# Editing a nanobody against an ArsR family regulator

The target is an ArsR family transcriptional regulator from Candidatus Bathyarchaeota archaeon.

Target sequence: MASDIMKRLRAAEEAFSNERLRWVIGRRRIILETGEVDEKRLDETISKIAEDEIKRHLIILELKSSGPLTISEISERTGLPVSEVLNHIIALKWRRAVDVVGEKGDEYLFGVLEG

Starting nanobody, numbered sequentially along the chain: QVQLQESGGGLVQAGGSLRLSCAASGSISGIYRAGWYRQAPGKEREFVAGIFIFSWTLYADSVKGRFTISRDNAKNTVYLQMNSLKPEDTAVYYCAVTDSEGGRILSIREEDYDYWGQGTQVTVSS

In silico complex, binder last:
């Protein structure tokens, strides 16, 4: 398996290729030149959006490499708390990146959707 | 055209703390990417910590939870707070920066950093 640093770097590269983040990155200088938005606040917002996307890409990478997993299994593999994994899976399901594909014991199995 | 001045190294007992600073001066427009690397005697230089766009950070597994990279854009300065130091952390620590928005947004490859400091020695005694 790739080291934690290399997985995180790959996930960050994918997150920063995200159209929403690329748009904000491209306009950051212009936004700050208006004087209406504090640099620290803008960077904190961008950083939060980026971190959420990085975590979602880490989850996707685990699902692609391992096949369908439960929330508990995703939590173990990513090191993210179960509550965070659940929230990210909900967001990923809303954008149709993952869905329930089966069951394992009392838990649903989530897998990556093609396309 | 850009000079990096590292400071804050020295001798410290195991379990102690040090804070490294890296001040960039000269014709720098801002710190776009910055990192700390270290080299122990007889070993290859290795990545320690990086701070990237929007203060996003990345740490080597061996230092995660103990070291914190930060920066002060107003001072063009990068910091490495090192806590819970171990003898294994003994090395010369190098600061690396780039002020260019061109090229890769994220990289830990040494070739992707334009400016390097001369290094500061950190020695952790048992």
């Amino acid at each position: 398996m790739a080291s934690d640093i290399m997985k995180r770097l790959r996930a960050a590269e994918e997150a920063f290729s995200n159209e929403r983040l690329r748009w904000v990155i491209g306009r950051r200088r212009i936004i700050l030149e208006t004087g209406e938005v504090d640099e620290k606040r803008l960077d904190e917002t961008i950083s939060k959006i980026a971190e959420d996307e990085i975590k979602r890409h880490l989850i996707i990478l685990e699902l692609k490499s391992s096949g369908p997993l439960t929330i508990s299994e995703i939590s173990e593999r990513t090191g993210l708390p179960v509550s965070e994994v659940l929230n990210h899976i909900i967001a990923l399901k809303w954008r149709r990146a993952v869905d329930v594909v089966g069951e394992k014991g009392d838990e649903y199995l989530f897998g990556v959707l093609e396309g | 055209q850009v000079q990096l001045q590292e400071s804050g190294g020295g001798l410290v007992q195991a379990g102690g703390s040090l804070r490294l600073s890296c001040a960039a001066s000269g014709s720098i427009s801002g710190i776009y990417r910055a990192g700390w690397y270290r080299q122990a005697p007889g070993k290859e230089r290795e990545f320690v910590a990086g701070i990237f766009i929007f203060s996003w950070t990345l740490y080597a597994d061996s230092v995660k939870g103990r070291f914190t990279i930060s920066r002060d854009n107003a001072k063009n300065t990068v910091y490495l707070q090192m806590n819970s130091l171990k003898p294994e952390d003994t090395a010369v620590y190098y600061c690396a920066v780039t002020d260019s928005e061109g090229g890769r947004i994220l990289s830990i490859r040494e070739e992707d950093y334009d400016y390097w400091g001369q290094g500061t020695q950190v020695t952790v005694s048992s």

The structures and binding effects described here may be plausible, but all are computed and none is measured.

## Design 1: L58F

L58F enlarges a binder CDR2 leucine that rests against target I5, R8 and L9. Computed binding goes down from the starting design, which remains the reference. No reliable pose emerges, but the ring may be hard to fit among its present neighbors.

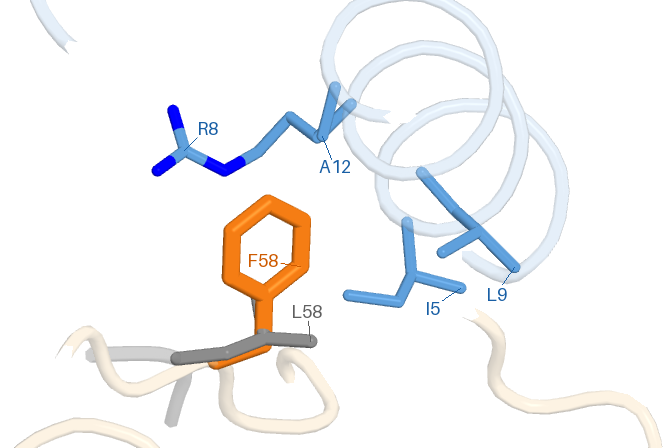
Binder edit L58F, with the old side chain gray, the new one orange, and target I5, R8, L9 and A12 blue. Throughout, dashed lines are the polar contacts of just the one model drawn; the discussion ignores those that don't recur across predictions.

## Design 2: I108G

I108G removes a CDR3 side chain that only grazes target I5, M6 and L9. The calculation disfavors the edit. Its binding geometry is uncertain; isoleucine may help shape a loop that glycine loosens.

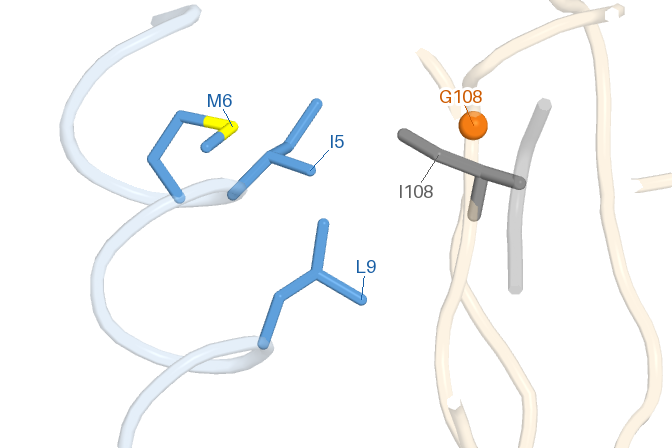
Binder edit I108G beside target I5, M6 and L9.

## Design 3: F54H

Binder F54, in CDR2, lies against target F16, I25, R28, D43 and I46. Changing it to histidine is predicted to destabilize the complex. The variant cannot be placed confidently, perhaps because a polar ring suits this partly hydrophobic patch poorly.

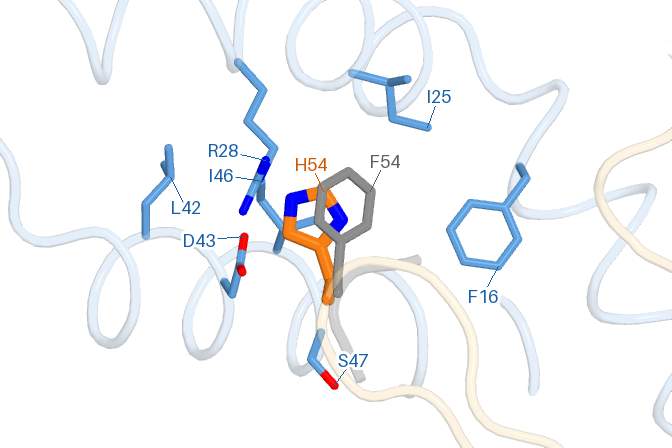
Binder edit F54H overlaid on the reference pose, near target F16, I25, R28, D43 and I46.

## Design 4: F54L

F54L offers the same patch a smaller, aliphatic side chain. Computed binding is about unchanged, and the reference stays. L54 retains only target D43 and I46, while binder I53 loses target F16 and I25. Binder W56 trades target A12 for A50, and framework D61 gains hydrogen bonds to the backbone of target D4 and I5, possibly offsetting the losses.

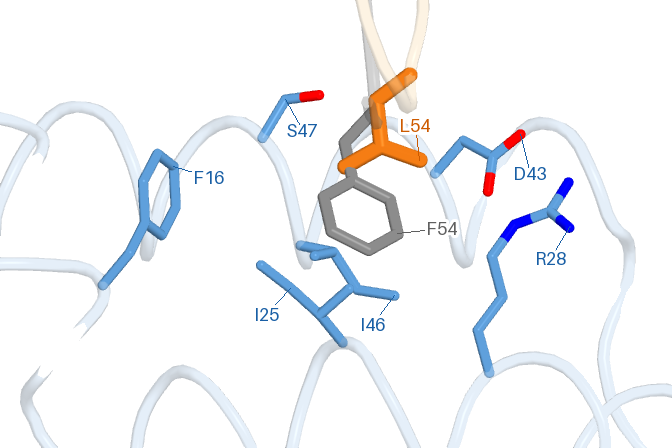
Binder edit F54L among target F16, I25, R28, D43 and I46.

## Design 5: I53L

I53L moves the branch point of a CDR2 side chain touching target F16 and I25. The calculation has no clear preference, so I53 stays. L53 makes no persistent contact, and binder W56 loses target A12, suggesting that these contacts are dispensable here.

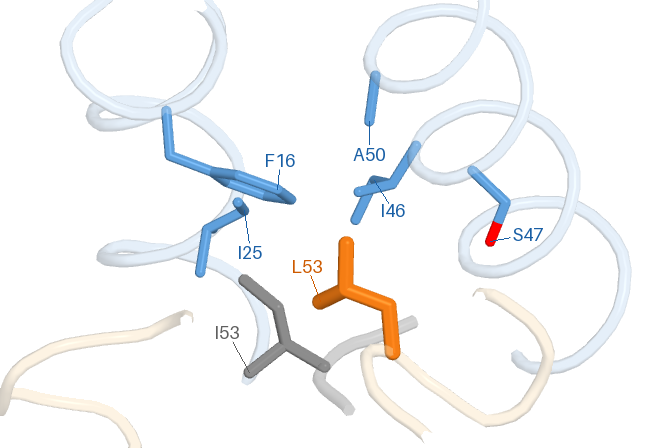
Binder edit I53L with target F16, I25, I46, S47 and A50.

## Design 6: I53M+T57W

I53M replaces the same isoleucine, while T57W enlarges a CDR2 residue that brushes target R8. Predicted binding holds roughly level, and neither edit is kept. M53 meets target R28 instead of F16 and I25. W57 leans on target R8 and hydrogen-bonds to it through its own backbone. Binder F54 loses target F16, and binder W56 exchanges target A12 for A50, so gains and losses may cancel.

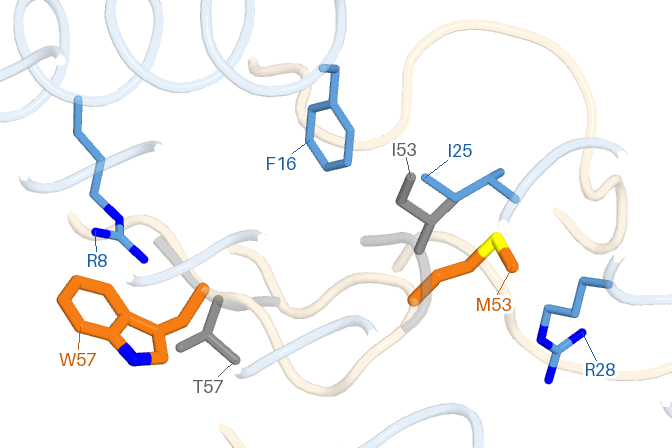
Binder edits I53M+T57W with target R8, F16, I25 and R28.

## Design 7: L106K

L106K puts a charge in CDR3 where leucine covers target L9, A12, E13 and F16. This design is expected to be a weaker binder. It yields no dependable pose; burying lysine among nonpolar residues probably costs more than attraction to target E13 repays.

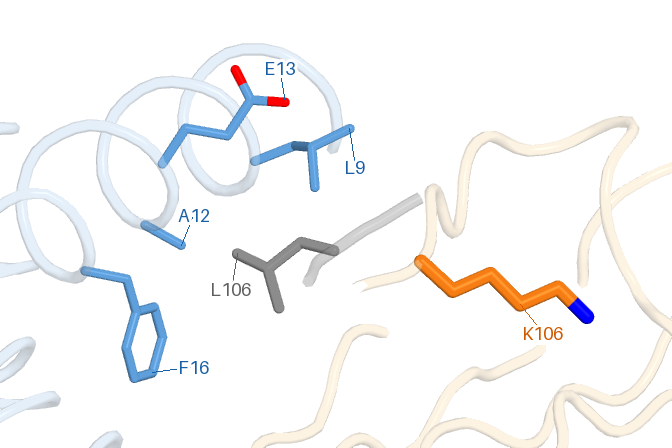
Binder edit L106K overlaid on the reference pose, with target L9, A12, E13 and F16.

## Design 8: I108Y

I108Y introduces an aromatic ring where the binder's isoleucine skims target I5, M6 and L9. The variant is predicted to bind more weakly. Its contacts are unresolved, but together with the glycine result this suggests a preference for a medium-sized aliphatic residue.

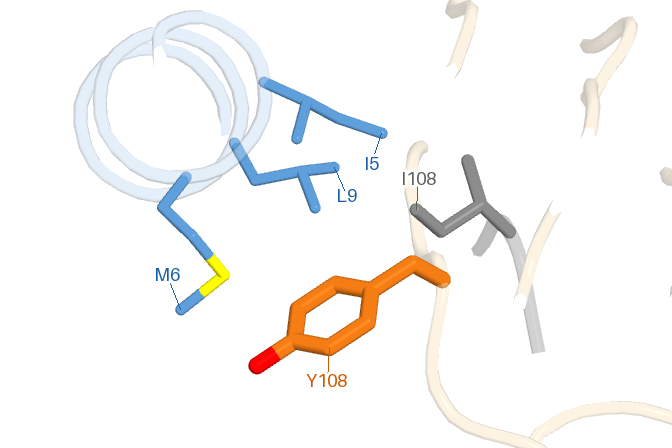
Binder edit I108Y next to target I5, M6 and L9.

## Design 9: Y59R+I108R

Arginines replace CDR2 Y59, lightly touching target I5, and CDR3 I108, grazing target I5, M6 and L9. Computed binding drops. No trustworthy pose results. Charge near this nonpolar patch is a plausible cause, though neither edit can be singled out.

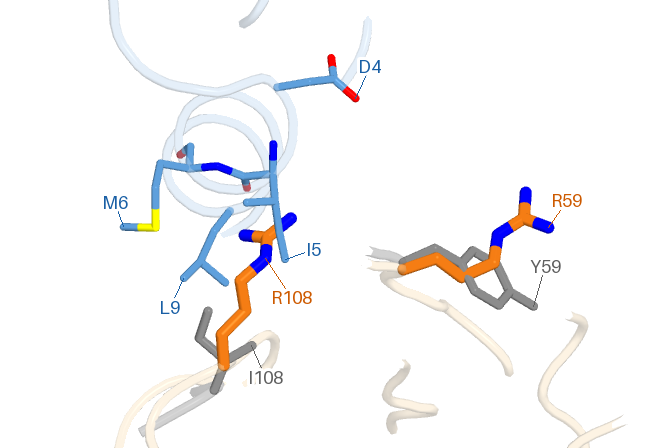
Binder edits Y59R+I108R overlaid on the reference pose, with target D4, I5, M6 and L9.

## Design 10: F54W+L58D

F54W enlarges the binder ring facing target F16, I25, R28, D43 and I46, while L58D puts an acid where leucine meets target I5, R8 and L9. The pair is disfavored by the calculation. With the pose uncertain, crowding by tryptophan and burial of aspartate both remain possible explanations.

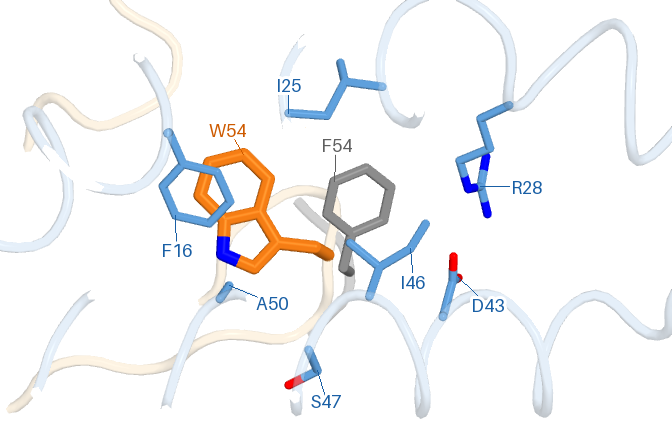
Binder edit F54W overlaid on the reference pose, near target F16, I25, R28, D43 and I46.

## Design 11: L106V

L106V shortens the CDR3 leucine on target L9, A12, E13 and F16. The edit is predicted to stabilize the complex, and this design becomes the reference. V106 keeps target L9 and F16, while binder D61 settles against target D4 and hydrogen-bonds to the backbone of D4 and I5. A compact residue that is still hydrophobic may let the framework sit closer.

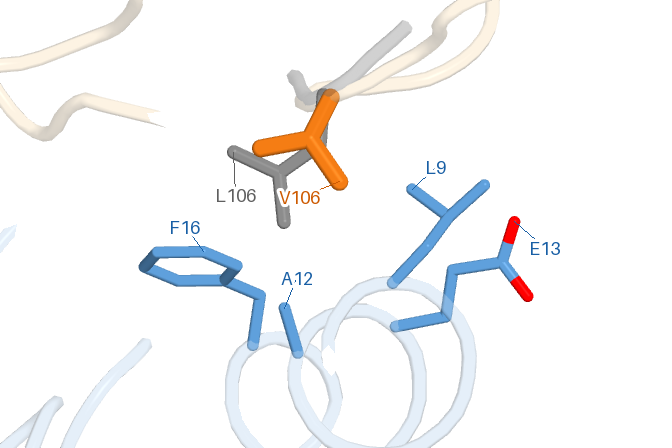
Binder edit L106V facing target L9, A12, E13 and F16.

## Design 12: S55T+W56V

In CDR2, S55T alters a serine with no lasting target contact. W56V shrinks a tryptophan that touches target R8, A12 and I54 and hydrogen-bonds to E51. Computed binding goes up, and both edits enter the reference.

T55 hydrogen-bonds to target S47, and V56 contacts target F16 and I54. Binder V106 gains target A12, binder L58 loses target I5, and binder K64 no longer sits near the like-charged target R8. The new hydrogen bond, reduced bulk or eased repulsion could each contribute.

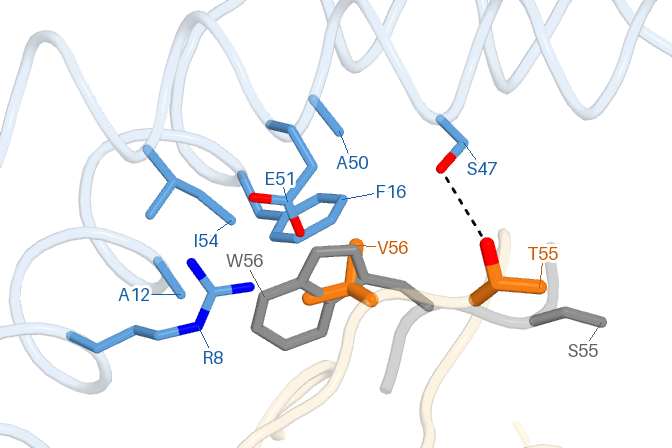
Binder edits S55T+W56V with target R8, A12, F16, S47, E51 and I54.

## Design 13: T57Q+L58F

T57Q changes a binder residue whose backbone hydrogen-bonds to target R8, and L58F enlarges the leucine now touching target R8 and L9. The design is predicted to bind more tightly and takes over as the reference.

Q57 preserves the backbone bond, and F58 spans target I5, R8, L9 and A12. Binder T55 gains packing against target I46 and S47, framework N73 hydrogen-bonds to target E39, and binder F54 leaves target D43 and I46. L58F alone is disfavored in design 1, so removing W56 from target R8 and A12 may have made room for the ring. T57Q or the other retained edits could also matter.

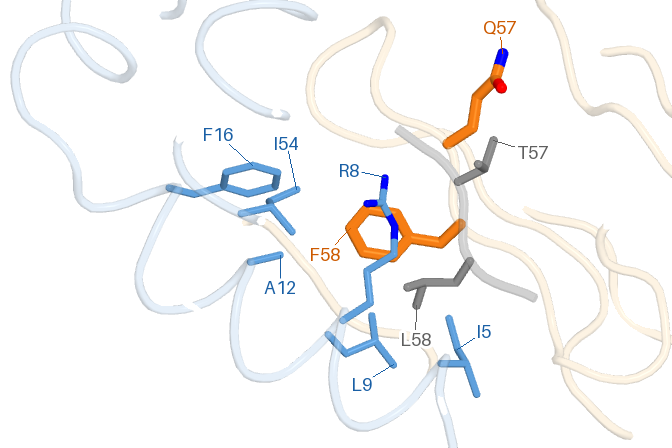
Binder edits T57Q+L58F with target I5, R8, L9, A12, F16 and I54.

## Design 14: I105L

I105L reshapes a CDR3 side chain resting on target F16. The result is expected to be a stronger binder and is the new reference. L105 keeps target F16 and reaches R22, perhaps because its branch lies farther from the backbone. Binder I53 also gains target I46, and binder D61 closes against target I5.

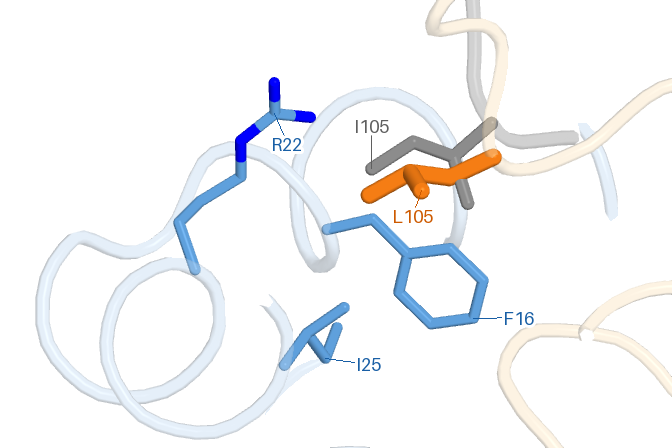
Binder edit I105L beside target F16, R22 and I25.

## Design 15: F54P+F58W

F54P replaces a binder ring now touching only target R28, and F58W expands the one covering target I5, R8, L9, A12 and F16. Computed binding falls sharply. No convincing pose is found. Proline may distort CDR2, tryptophan may overfill its site, or both.

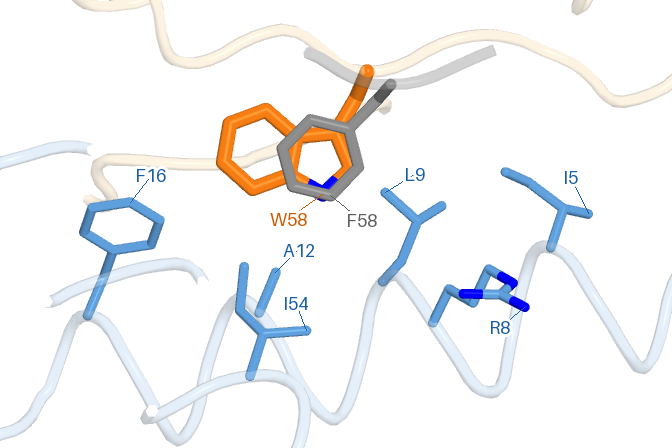
Binder edit F58W among target I5, R8, L9, A12, F16 and I54.

## Design 16: F54Q

F54Q substitutes a polar amide for the binder ring against target R28. The calculation strongly disfavors it. Q54 touches target D43 instead, CDR1 S29 loses hydrogen bonds to target R28 and E39, and binder I53 loses target L21.

Gains elsewhere do not compensate: binder T55 hydrogen-bonds to target S47, binder E101 forms a salt bridge with target R29, and binder L105 reaches target I25. With leucine tolerated earlier and histidine disfavored, a hydrophobic residue here may help seat the surrounding loops.

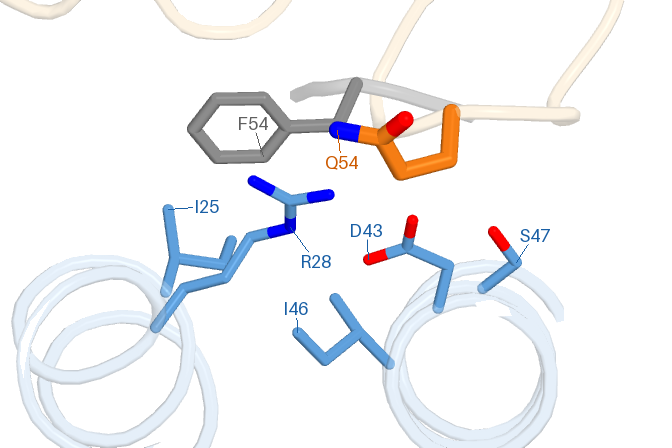
Binder edit F54Q with target I25, R28, D43, I46 and S47.

## Design 17: T55D+G103W

T55D puts an acid where the binder's threonine meets target D43, I46 and S47, and G103W enlarges a CDR3 glycine with no regular target contact. The design is predicted to bind far more weakly, and the reference stands.

D55 only grazes target S47, and W103 finds no stable partner. Binder F54 gains target I25, I46 and a backbone hydrogen bond to S47, but binder S29 and I53 lose the same contacts as in design 16. Repulsion from target D43 is plausible, as is strain from replacing a loop glycine.

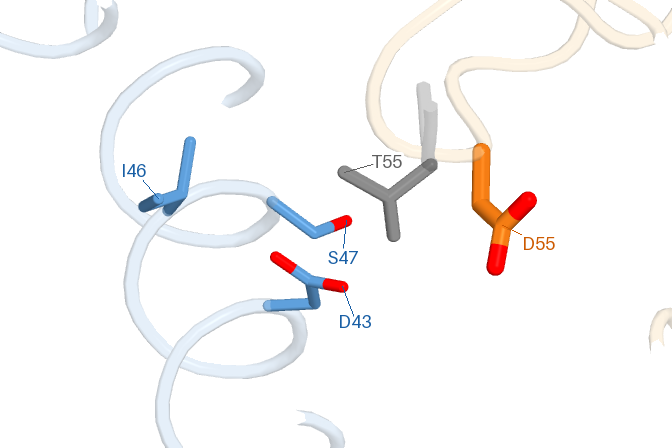
Binder edit T55D near target D43, I46 and S47.

## Final design: S55T+W56V+T57Q+L58F+I105L+L106V

Design 14 is the best overall. It has a confidently modelled interface and is predicted to bind far more tightly than the start.

Final sequence: QVQLQESGGGLVQAGGSLRLSCAASGSISGIYRAGWYRQAPGKEREFVAGIFIFTVQFYADSVKGRFTISRDNAKNTVYLQMNSLKPEDTAVYYCAVTDSEGGRLVSIREEDYDYWGQGTQVTVSS

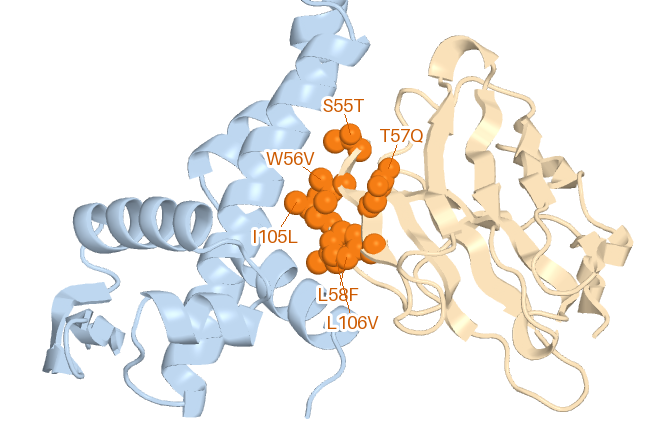
The whole final complex, with the target pale blue, the binder pale orange and side chains that differ from the start as orange spheres.

## What the predictions favor against this target

The predictions favor well-fitted hydrophobic side chains on the target's helices. Binder F58 and V106 together cover target I5, L9, A12 and F16, and binder I53, V56 and L105 also converge on target F16. Size appears to depend on neighbors: F58 is disfavored in the starting nanobody but belongs to a favored design with the smaller V56. Binder position 54 prefers a nonpolar residue such as phenylalanine, and position 108 does best with isoleucine among those tried.

Around this core, the model places the small, neutral binder T55 against target D43, I46 and S47. Hydrogen bonds join binder S29 to target R28 and E39, binder N73 to target E39, the binder Q57 backbone to target R8, and binder D61 to the backbone of target D4 and I5.

On the binder, the calculations argue against histidine or glutamine at 54, lysine at 106, and glycine or tyrosine at 108. Acids at 55 or 58, arginines at 59 or 108, proline at 54, and tryptophan at 54, 58 or 103 are also suspect, though each appears only in a disfavored pair.